# Side-chain replacements in an antibody Fv modelled against ApaG

The target was the bacterial protein ApaG.

Target sequence: MAADHEYSATTRSIMVAVRPFYVDDQSSPEDGQFVFAYRIRIENHGDETVQLRARHWRIIDGLGRLQEVRGAGVVGEQPVLAPGESFEYTSGAPLTTPSGIMGGSYQMESAGGETFEVQIPTFSLDSPHATHTIN

Starting Fv, with heavy (HC) and light (LC) chains each numbered sequentially: VH: EVQLVQSGAEVKKPGESLKISCKGSGYILNFYYIGWVRQMPGKGLEWMGIIYMGDGDTRYSPSFQGQVTISADKSITTAYLQWSSLKASDTAMYYCARILFINDQLKDHWGQGTLVTVSS VL: DIVMTQTPLSSPVTLGQPASISCRSSQSLLYGSGFSDLYWLQQRPGQPPRLLIYEVSNRDSGVPDRFSGSGAGTDFTLKISRVEAEDVGVYYCMQLQNLLLTFGGGTKVEIK

A model of the two together, with the target as the first chain:
Amino acid sequence: MAADHEYSATTRSIMVAVRPFYVDDQSSPEDGQFVFAYRIRIENHGDETVQLRARHWRIIDGLGRLQEVRGAGVVGEQPVLAPGESFEYTSGAPLTTPSGIMGGSYQMESAGGETFEVQIPTFSLDSPHATHTIN
Amino acid sequence: EVQLVQSGAEVKKPGESLKISCKGSGYILNFYYIGWVRQMPGKGLEWMGIIYMGDGDTRYSPSFQGQVTISADKSITTAYLQWSSLKASDTAMYYCARILFINDQLKDHWGQGTLVTVSS
Amino acid sequence: DIVMTQTPLSSPVTLGQPASISCRSSQSLLYGSGFSDLYWLQQRPGQPPRLLIYEVSNRDSGVPDRFSGSGAGTDFTLKISRVEAEDVGVYYCMQLQNLLLTFGGGTKVEIK
Repeated sequence: MAADHEYSATTRSIMVAVRPFYVDDQSSPEDGQFVFAYRIRIENHGDETVQLRARHWRIIDGLGRLQEVRGAGVVGEQPVLAPGESFEYTSGAPLTTPSGIMGGSYQMESAGGETFEVQIPTFSLDSPHATHTIN
Repeated sequence: EVQLVQSGAEVKKPGESLKISCKGSGYILNFYYIGWVRQMPGKGLEWMGIIYMGDGDTRYSPSFQGQVTISADKSITTAYLQWSSLKASDTAMYYCARILFINDQLKDHWGQGTLVTVSS
Repeated sequence: DIVMTQTPLSSPVTLGQPASISCRSSQSLLYGSGFSDLYWLQQRPGQPPRLLIYEVSNRDSGVPDRFSGSGAGTDFTLKISRVEAEDVGVYYCMQLQNLLLTFGGGTKVEIK
């Protein structure tokens, strides 16, 4: 069971936890299609309300190719987190290699209008097929 | 392959109840949404509401709140749109759409539509 | 409640000529991030809608490069550089906020 792989990072009392997993049923290794998913939990342990405004992903595949993704919000939302509140979502991550690495940041806005970045912990994307790629 | 198959066309009378379905195949994970869209004859698209297949959280467009019920049976990957009492003005094509997020970005997939005709 | 207004309602065009569709939102879609959740859908006759453009200007997979999107704030444009017969249909702009979607009224593109 790989269910205990949780990565976390905290920036300005905003905790980001990530649980990645391989999606066997949506993958086609013979066609070079490896689909992963990640479950994210964002917790506001601070004393100020914040709102998630944007995301920036850096995705590195098993051949070292970098893909960057930027956009508004996450999963169609720009959650507002009062002190003690949390938000949780799941999203997919397709690769053309059996493994890779993801990380990035969220842009947050405080109640006073200050913007700041919250780090997403760097995490690995691992499939059962990665053992066949010795590098 | 991902498929959304909607239930067949319906011919109903005002005051009758109706429940139409949208069955998905080709995906096991439940981190996606099913949304419902109405298209009245000769008219544009209207968003009705959405359900998260992970936990059943449902959100309605203000125009449709209290007018329909959106529900799901996750064990058979099926979402439903339901009326307790149909009106002639409910005559329309109804689409379901799967909303999935990849790198937190929206991806869509649509069913073929269910034509509902309500006439006396 | 964000209202999306499209013009024109109908765009008859000579085959091979350009078409341009405007969409205006009642509120700015330019959030503090500098990004906007503005989408364009195509609905061919007798078919369900499909996504063409996401986040203002990005073509979805398999969408020909004759389709382009632009705009900011409240004003957005979809252009078809050279209309082909397969482009006949109704085009909708769409915005997304907290999974509450709203559509523009649609623009019918047809060959005259």

Binding was never measured, and all structures and effects described here came from a structure prediction model.

## 1. HC Ile102Leu

The replacement HC Ile102Leu, in CDR-H3, was predicted to be neutral. Leucine rested against ApaG Gly92 and Pro94 as isoleucine had, suggesting that the position of the side-chain branch mattered little. Elsewhere, LC Tyr31 reached ApaG Arg53 and LC Asn98 hydrogen-bonded to the backbone of ApaG Gln78, while HC Asn103 lost a backbone hydrogen bond to ApaG Ser91. The starting Fv remained the parent sequence, the best design so far and the basis for the next mutant.

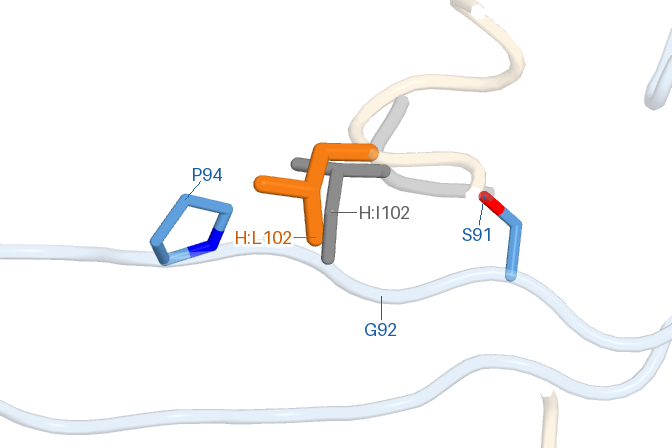
HC Ile102Leu beside ApaG Ser91, Gly92 and Pro94, with the old side chain in gray, the new one in orange and target residues in blue. Each close-up shows one of several predicted models, with close polar atoms joined by dashes; the text goes by what most predictions agree on, which may be fewer bonds.

## 2. HC Asp104Pro

HC Asp104Pro gave a large predicted loss and was discarded. In the parent sequence, this CDR-H3 aspartate hydrogen-bonded to ApaG Tyr38, Trp57, Tyr89 and Ser91. It also lay against the target's Arg55 and Val74 and paired its backbone with that of Val75. The mutant could not be placed reliably on ApaG, so the cause had to be inferred: proline has neither a carboxylate to accept hydrogen bonds nor an amide hydrogen to donate one, and its ring restricts the backbone.

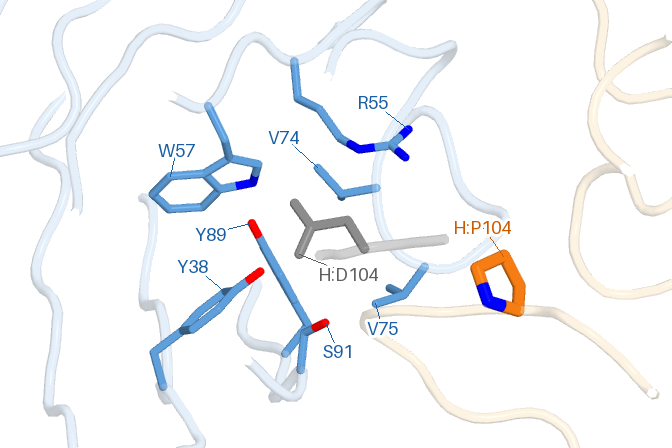
HC Asp104Pro laid onto the parent's pose, among ApaG Tyr38, Arg55, Trp57, Val74, Val75, Tyr89 and Ser91.

## 3. LC Phe35Ser

The calculation disfavored LC Phe35Ser, in CDR-L1. The phenyl ring had covered a patch formed by ApaG Ala54, Arg70, Gly71 and Ala72, of which serine reached only Ala72. Glycine and alanine leave room for a broad ring to lie close to the main chain, and a short polar group probably left much of that surface uncovered. Phenylalanine was retained.

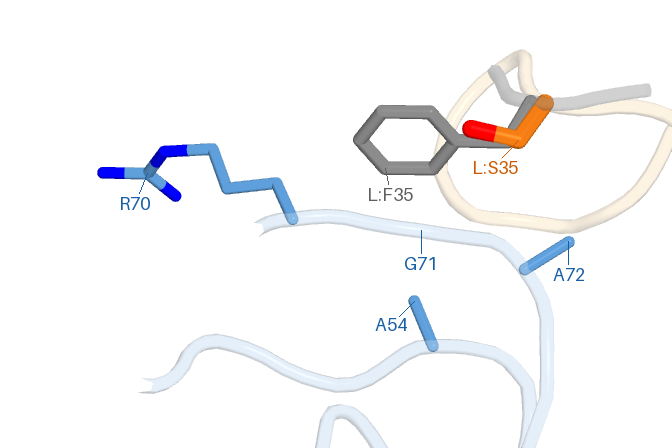
LC Phe35Ser with ApaG Ala54, Arg70, Gly71 and Ala72.

## 4. HC Asp104Trp

HC Asp104Trp was predicted to be strongly deleterious, and the parent sequence stood. No trustworthy arrangement of the complex emerged. An indole cannot stand in for a carboxylate as the acceptor for the target's hydroxyl and indole NH groups, and its bulk was probably hard to fit into a site that closely surrounded aspartate.

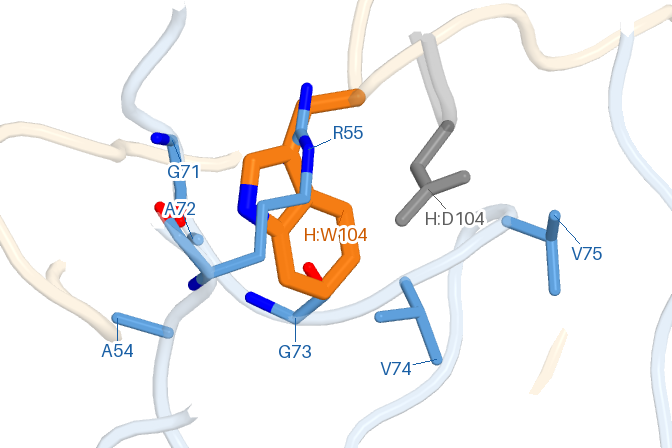
HC Asp104Trp superimposed on the parent's pose, near ApaG Ala54, Arg55 and Gly71 through Val75.

## 5. HC Arg59His

Neither a gain nor a loss was predicted for HC Arg59His, in CDR-H2. Arginine had formed a salt bridge with ApaG Glu77, whereas the shorter, largely uncharged histidine found no lasting partner. HC Asp104 gained packing against ApaG Tyr38, and LC Phe35 lost touch with ApaG Ala54. The salt bridge appeared dispensable, perhaps because the cost of desolvating its charges offset their attraction. The replacement was not adopted.

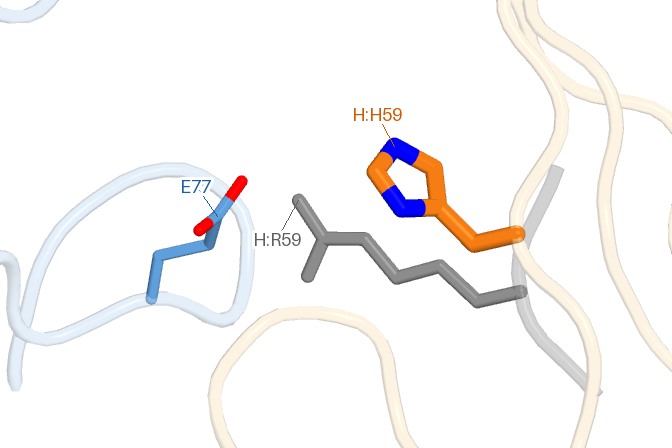
HC Arg59His shown with ApaG Glu77.

## 6. HC Gln105Asp

HC Gln105Asp, in CDR-H3, was neutral in the calculation. Glutamine had only grazed ApaG Arg55, and aspartate formed a salt bridge with it. In addition, LC Tyr31 met ApaG Arg53, and LC Glu55 hydrogen-bonded to the backbone of ApaG Ala72. Because the target's Arg55 was already paired with LC Glu55, another carboxylate may have had little to add. The parent sequence kept its glutamine.

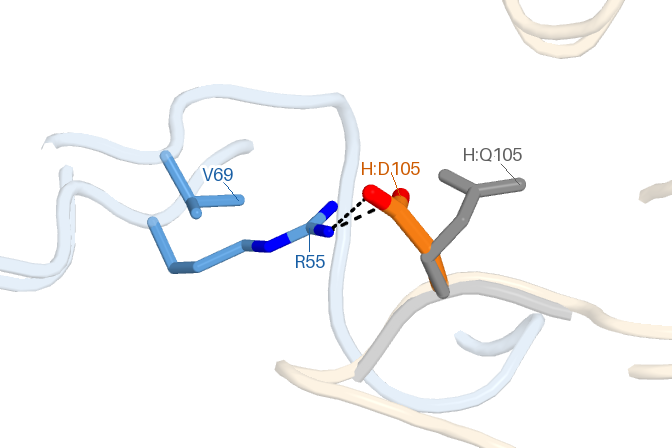
HC Gln105Asp near ApaG Arg55 and Val69.

## 7. HC Tyr52Phe

A large predicted loss followed HC Tyr52Phe, in CDR-H2. Tyrosine had hydrogen-bonded to ApaG Arg39, and without its hydroxyl the model could not settle on a binding mode. Loss of that bond was the simplest explanation, although the hydroxyl might also have supported the antibody's own loop structure. A chemically conservative change thus had a severe computed effect, and tyrosine stayed.

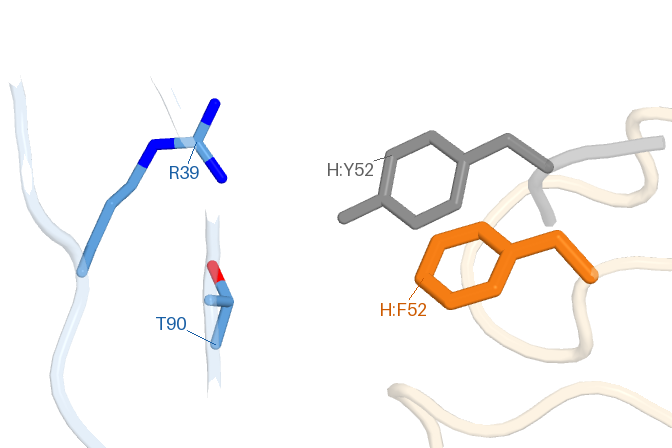
HC Tyr52Phe alongside ApaG Arg39 and Thr90.

## 8. HC Gly26Asn

HC Gly26Asn, in CDR-H1, left the prediction essentially unchanged. Glycine had made a backbone hydrogen bond to ApaG Gln26, while asparagine held no persistent contact with the target. That bond seemed to contribute little, and the mutant was not carried forward.

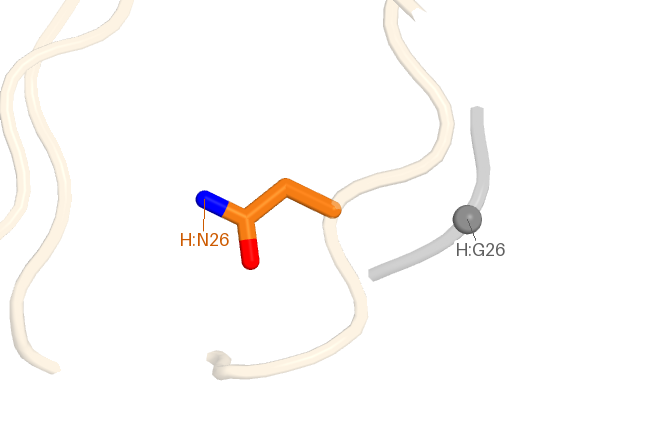
HC Gly26Asn, with the parent Fv laid onto the mutant's pose and no ApaG residue near enough to draw.

## 9. LC Phe35Met

LC Phe35Met was predicted to be deleterious. Methionine preserved the contacts with ApaG Ala54 and Gly71 but gave up those with Arg70 and Ala72. Packing also lapsed between HC Phe31 and ApaG Ser91, and between LC Leu99 and ApaG Glu77. Taken with the serine mutant, this suggested that the patch needed the breadth of a flat ring as well as hydrophobicity. The parent sequence was unchanged.

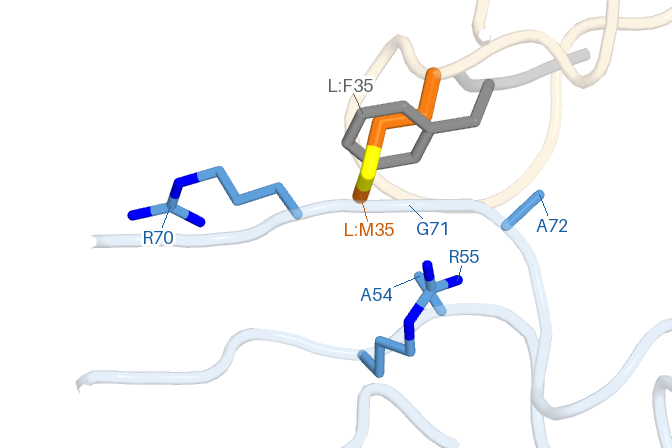
LC Phe35Met with ApaG Ala54, Arg55, Arg70, Gly71 and Ala72.

## 10. HC Asp104Val

HC Asp104Val was strongly disfavored by the calculation and was set aside. Once more, the position of the Fv on the target was uncertain. Valine is near aspartate in size and keeps the backbone amide hydrogen, but its side chain cannot form hydrogen bonds. Since proline, tryptophan and valine differ widely in shape yet all fared badly, the missing carboxylate was the likeliest common cause.

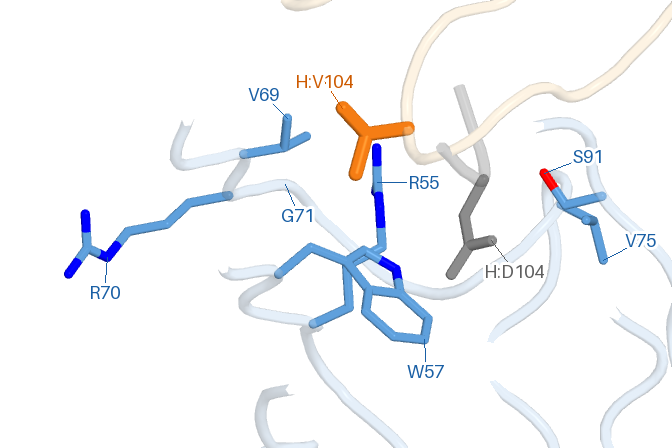
HC Asp104Val placed on the parent's pose, among ApaG Arg55, Trp57, Val69, Arg70, Gly71, Val75 and Ser91.

## 11. LC Asn98Phe

LC Asn98Phe, in CDR-L3, produced a predicted loss. The residue kept its own main-chain hydrogen bond to ApaG Gly76, but neighboring LC Leu99 lost its bond to that glycine, and HC Phe101 no longer lay against it. The larger side chain may have disturbed the fit of both chains around this target loop. Asparagine was kept.

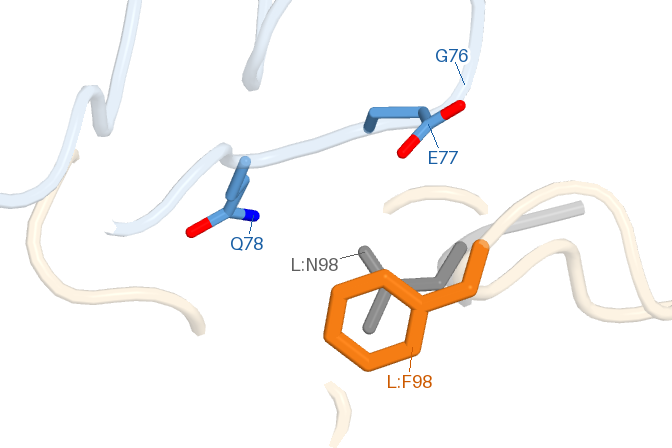
LC Asn98Phe beside ApaG Gly76, Glu77 and Gln78.

## 12. HC Ile102Gln

The predicted effect of HC Ile102Gln was neutral. Glutamine still touched ApaG Pro94, though no longer Gly92. HC Asp104 picked up packing against ApaG Tyr38, and HC Ile28 parted from ApaG Asp25. With both leucine and a polar amide tolerated, the position appeared permissive, but isoleucine remained in the parent sequence.

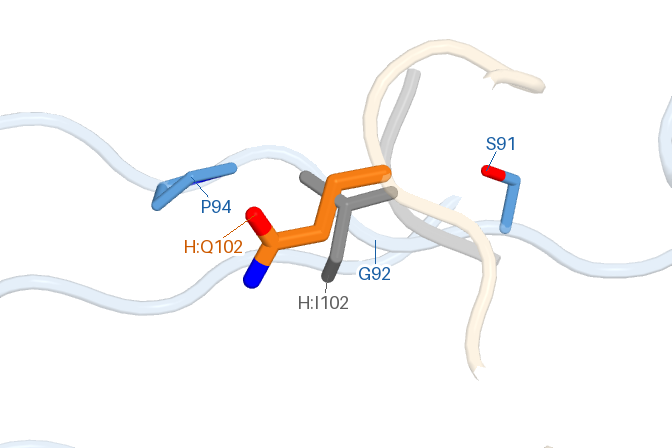
HC Ile102Gln near ApaG Ser91, Gly92 and Pro94.

## 13. HC Phe31Trp

HC Phe31Trp, in CDR-H1, gave a predicted gain, and this mutant became the parent sequence. Tryptophan lay against ApaG Ala37, Thr90, Ser91 and Gly92, just as phenylalanine had. HC Asp104 gained packing against ApaG Tyr38, but that had also occurred in neutral mutants, so the contacts alone did not explain the gain. Plausibly, the wider indole covered these small strand residues more completely.

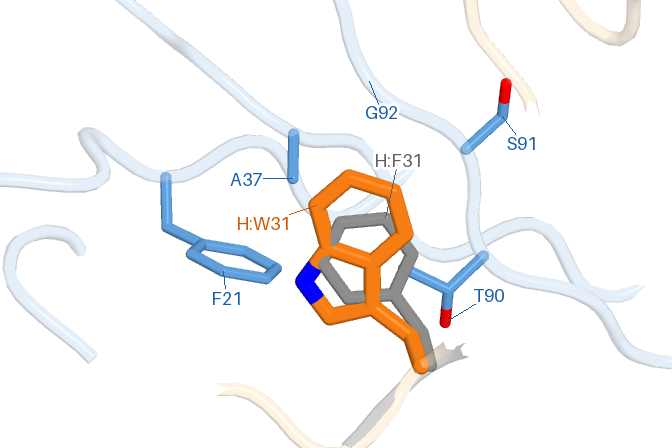
HC Phe31Trp with ApaG Phe21, Ala37, Thr90, Ser91 and Gly92.

## 14. LC Phe35Asp

LC Phe35Asp, made in the parent sequence carrying HC Trp31, was predicted to be strongly deleterious. The ring's packing across ApaG Ala54, Arg70, Gly71 and Ala72 shrank to a glancing contact with Arg70, and no salt bridge formed. LC Tyr31 came into contact with ApaG Ala72, while LC Ser33 lost a backbone hydrogen bond to ApaG Gln107. Aspartate probably combined the loss of the ring with the cost of a poorly compensated charge, and it was rejected.

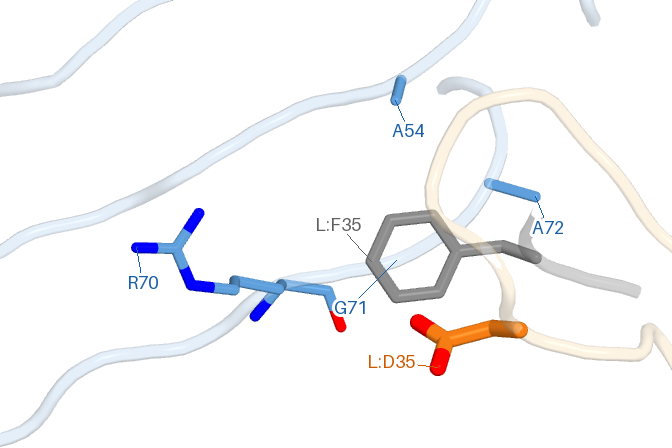
LC Phe35Asp beside ApaG Ala54, Arg70, Gly71 and Ala72.

## 15. HC Asn103Phe

HC Asn103Phe, in CDR-H3, was predicted to be beneficial. In the parent sequence, asparagine made backbone hydrogen bonds with ApaG Arg55, Ser91 and Gly92 but packed only against Val69. Phenylalanine preserved these interactions and also reached the target's Ile59, Ala93, Pro94 and Met102. The ring appeared to fill a hydrophobic pocket that the small polar amide had used poorly, and the replacement was kept.

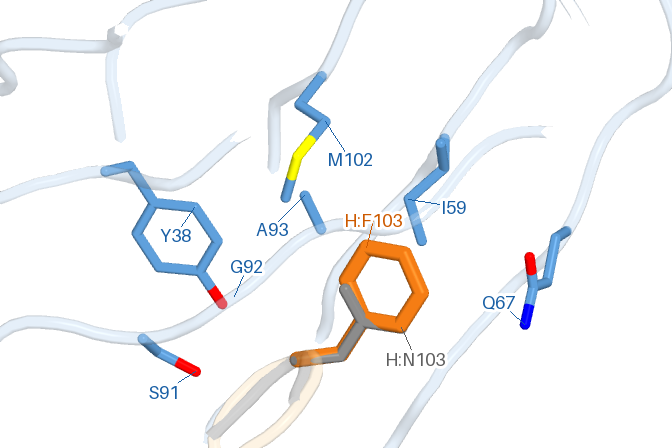
HC Asn103Phe among ApaG Tyr38, Ile59, Gln67, Ser91, Gly92, Ala93 and Met102.

## The final design and the preferences of ApaG

The best design overall was HC Phe31Trp + HC Asn103Phe, a large predicted gain over the starting Fv, with a confidently modelled interface.

Final sequence: VH: EVQLVQSGAEVKKPGESLKISCKGSGYILNWYYIGWVRQMPGKGLEWMGIIYMGDGDTRYSPSFQGQVTISADKSITTAYLQWSSLKASDTAMYYCARILFIFDQLKDHWGQGTLVTVSS VL: DIVMTQTPLSSPVTLGQPASISCRSSQSLLYGSGFSDLYWLQQRPGQPPRLLIYEVSNRDSGVPDRFSGSGAGTDFTLKISRVEAEDVGVYYCMQLQNLLLTFGGGTKVEIK

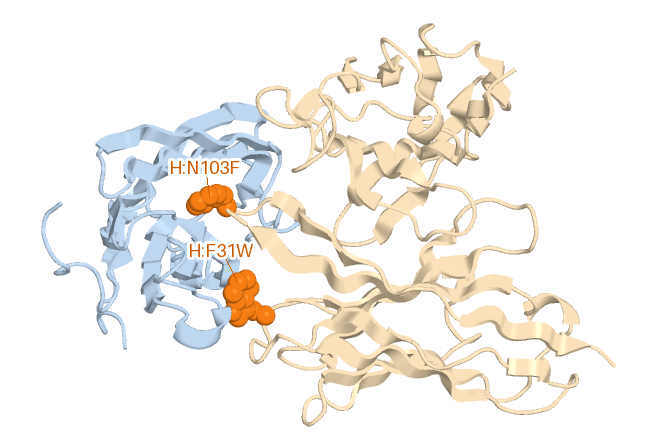
The whole final complex, with ApaG in pale blue, the Fv in pale orange and the side chains of HC Phe31Trp + HC Asn103Phe as orange spheres.

The predictions favored an interface centered on CDR-H3, with aspartate at HC 104 to hydrogen-bond with ApaG Tyr38, Trp57, Tyr89 and Ser91. Around this polar anchor they favored aromatic side chains: phenylalanine at HC 103 in the hydrophobic pocket, tryptophan at HC 31 over ApaG Ala37 and Thr90 through Gly92, and phenylalanine at LC 35 over ApaG Ala54 and Arg70 through Ala72. Tyrosine was strongly preferred to phenylalanine at HC 52, although its bond to ApaG Arg39 was not among the final contacts, leaving its role uncertain.

The calculation disfavored removing the HC 104 carboxylate, trading the LC 35 ring for a small, flexible or charged group, and placing a bulky ring at LC 98 beside ApaG Gly76. The replacements tried at HC 26, 59, 102 and 105 made little difference, even when they made or broke a salt bridge. The predicted gains came from larger aromatic side chains at positions already facing the target, with the central hydrogen bonds left intact.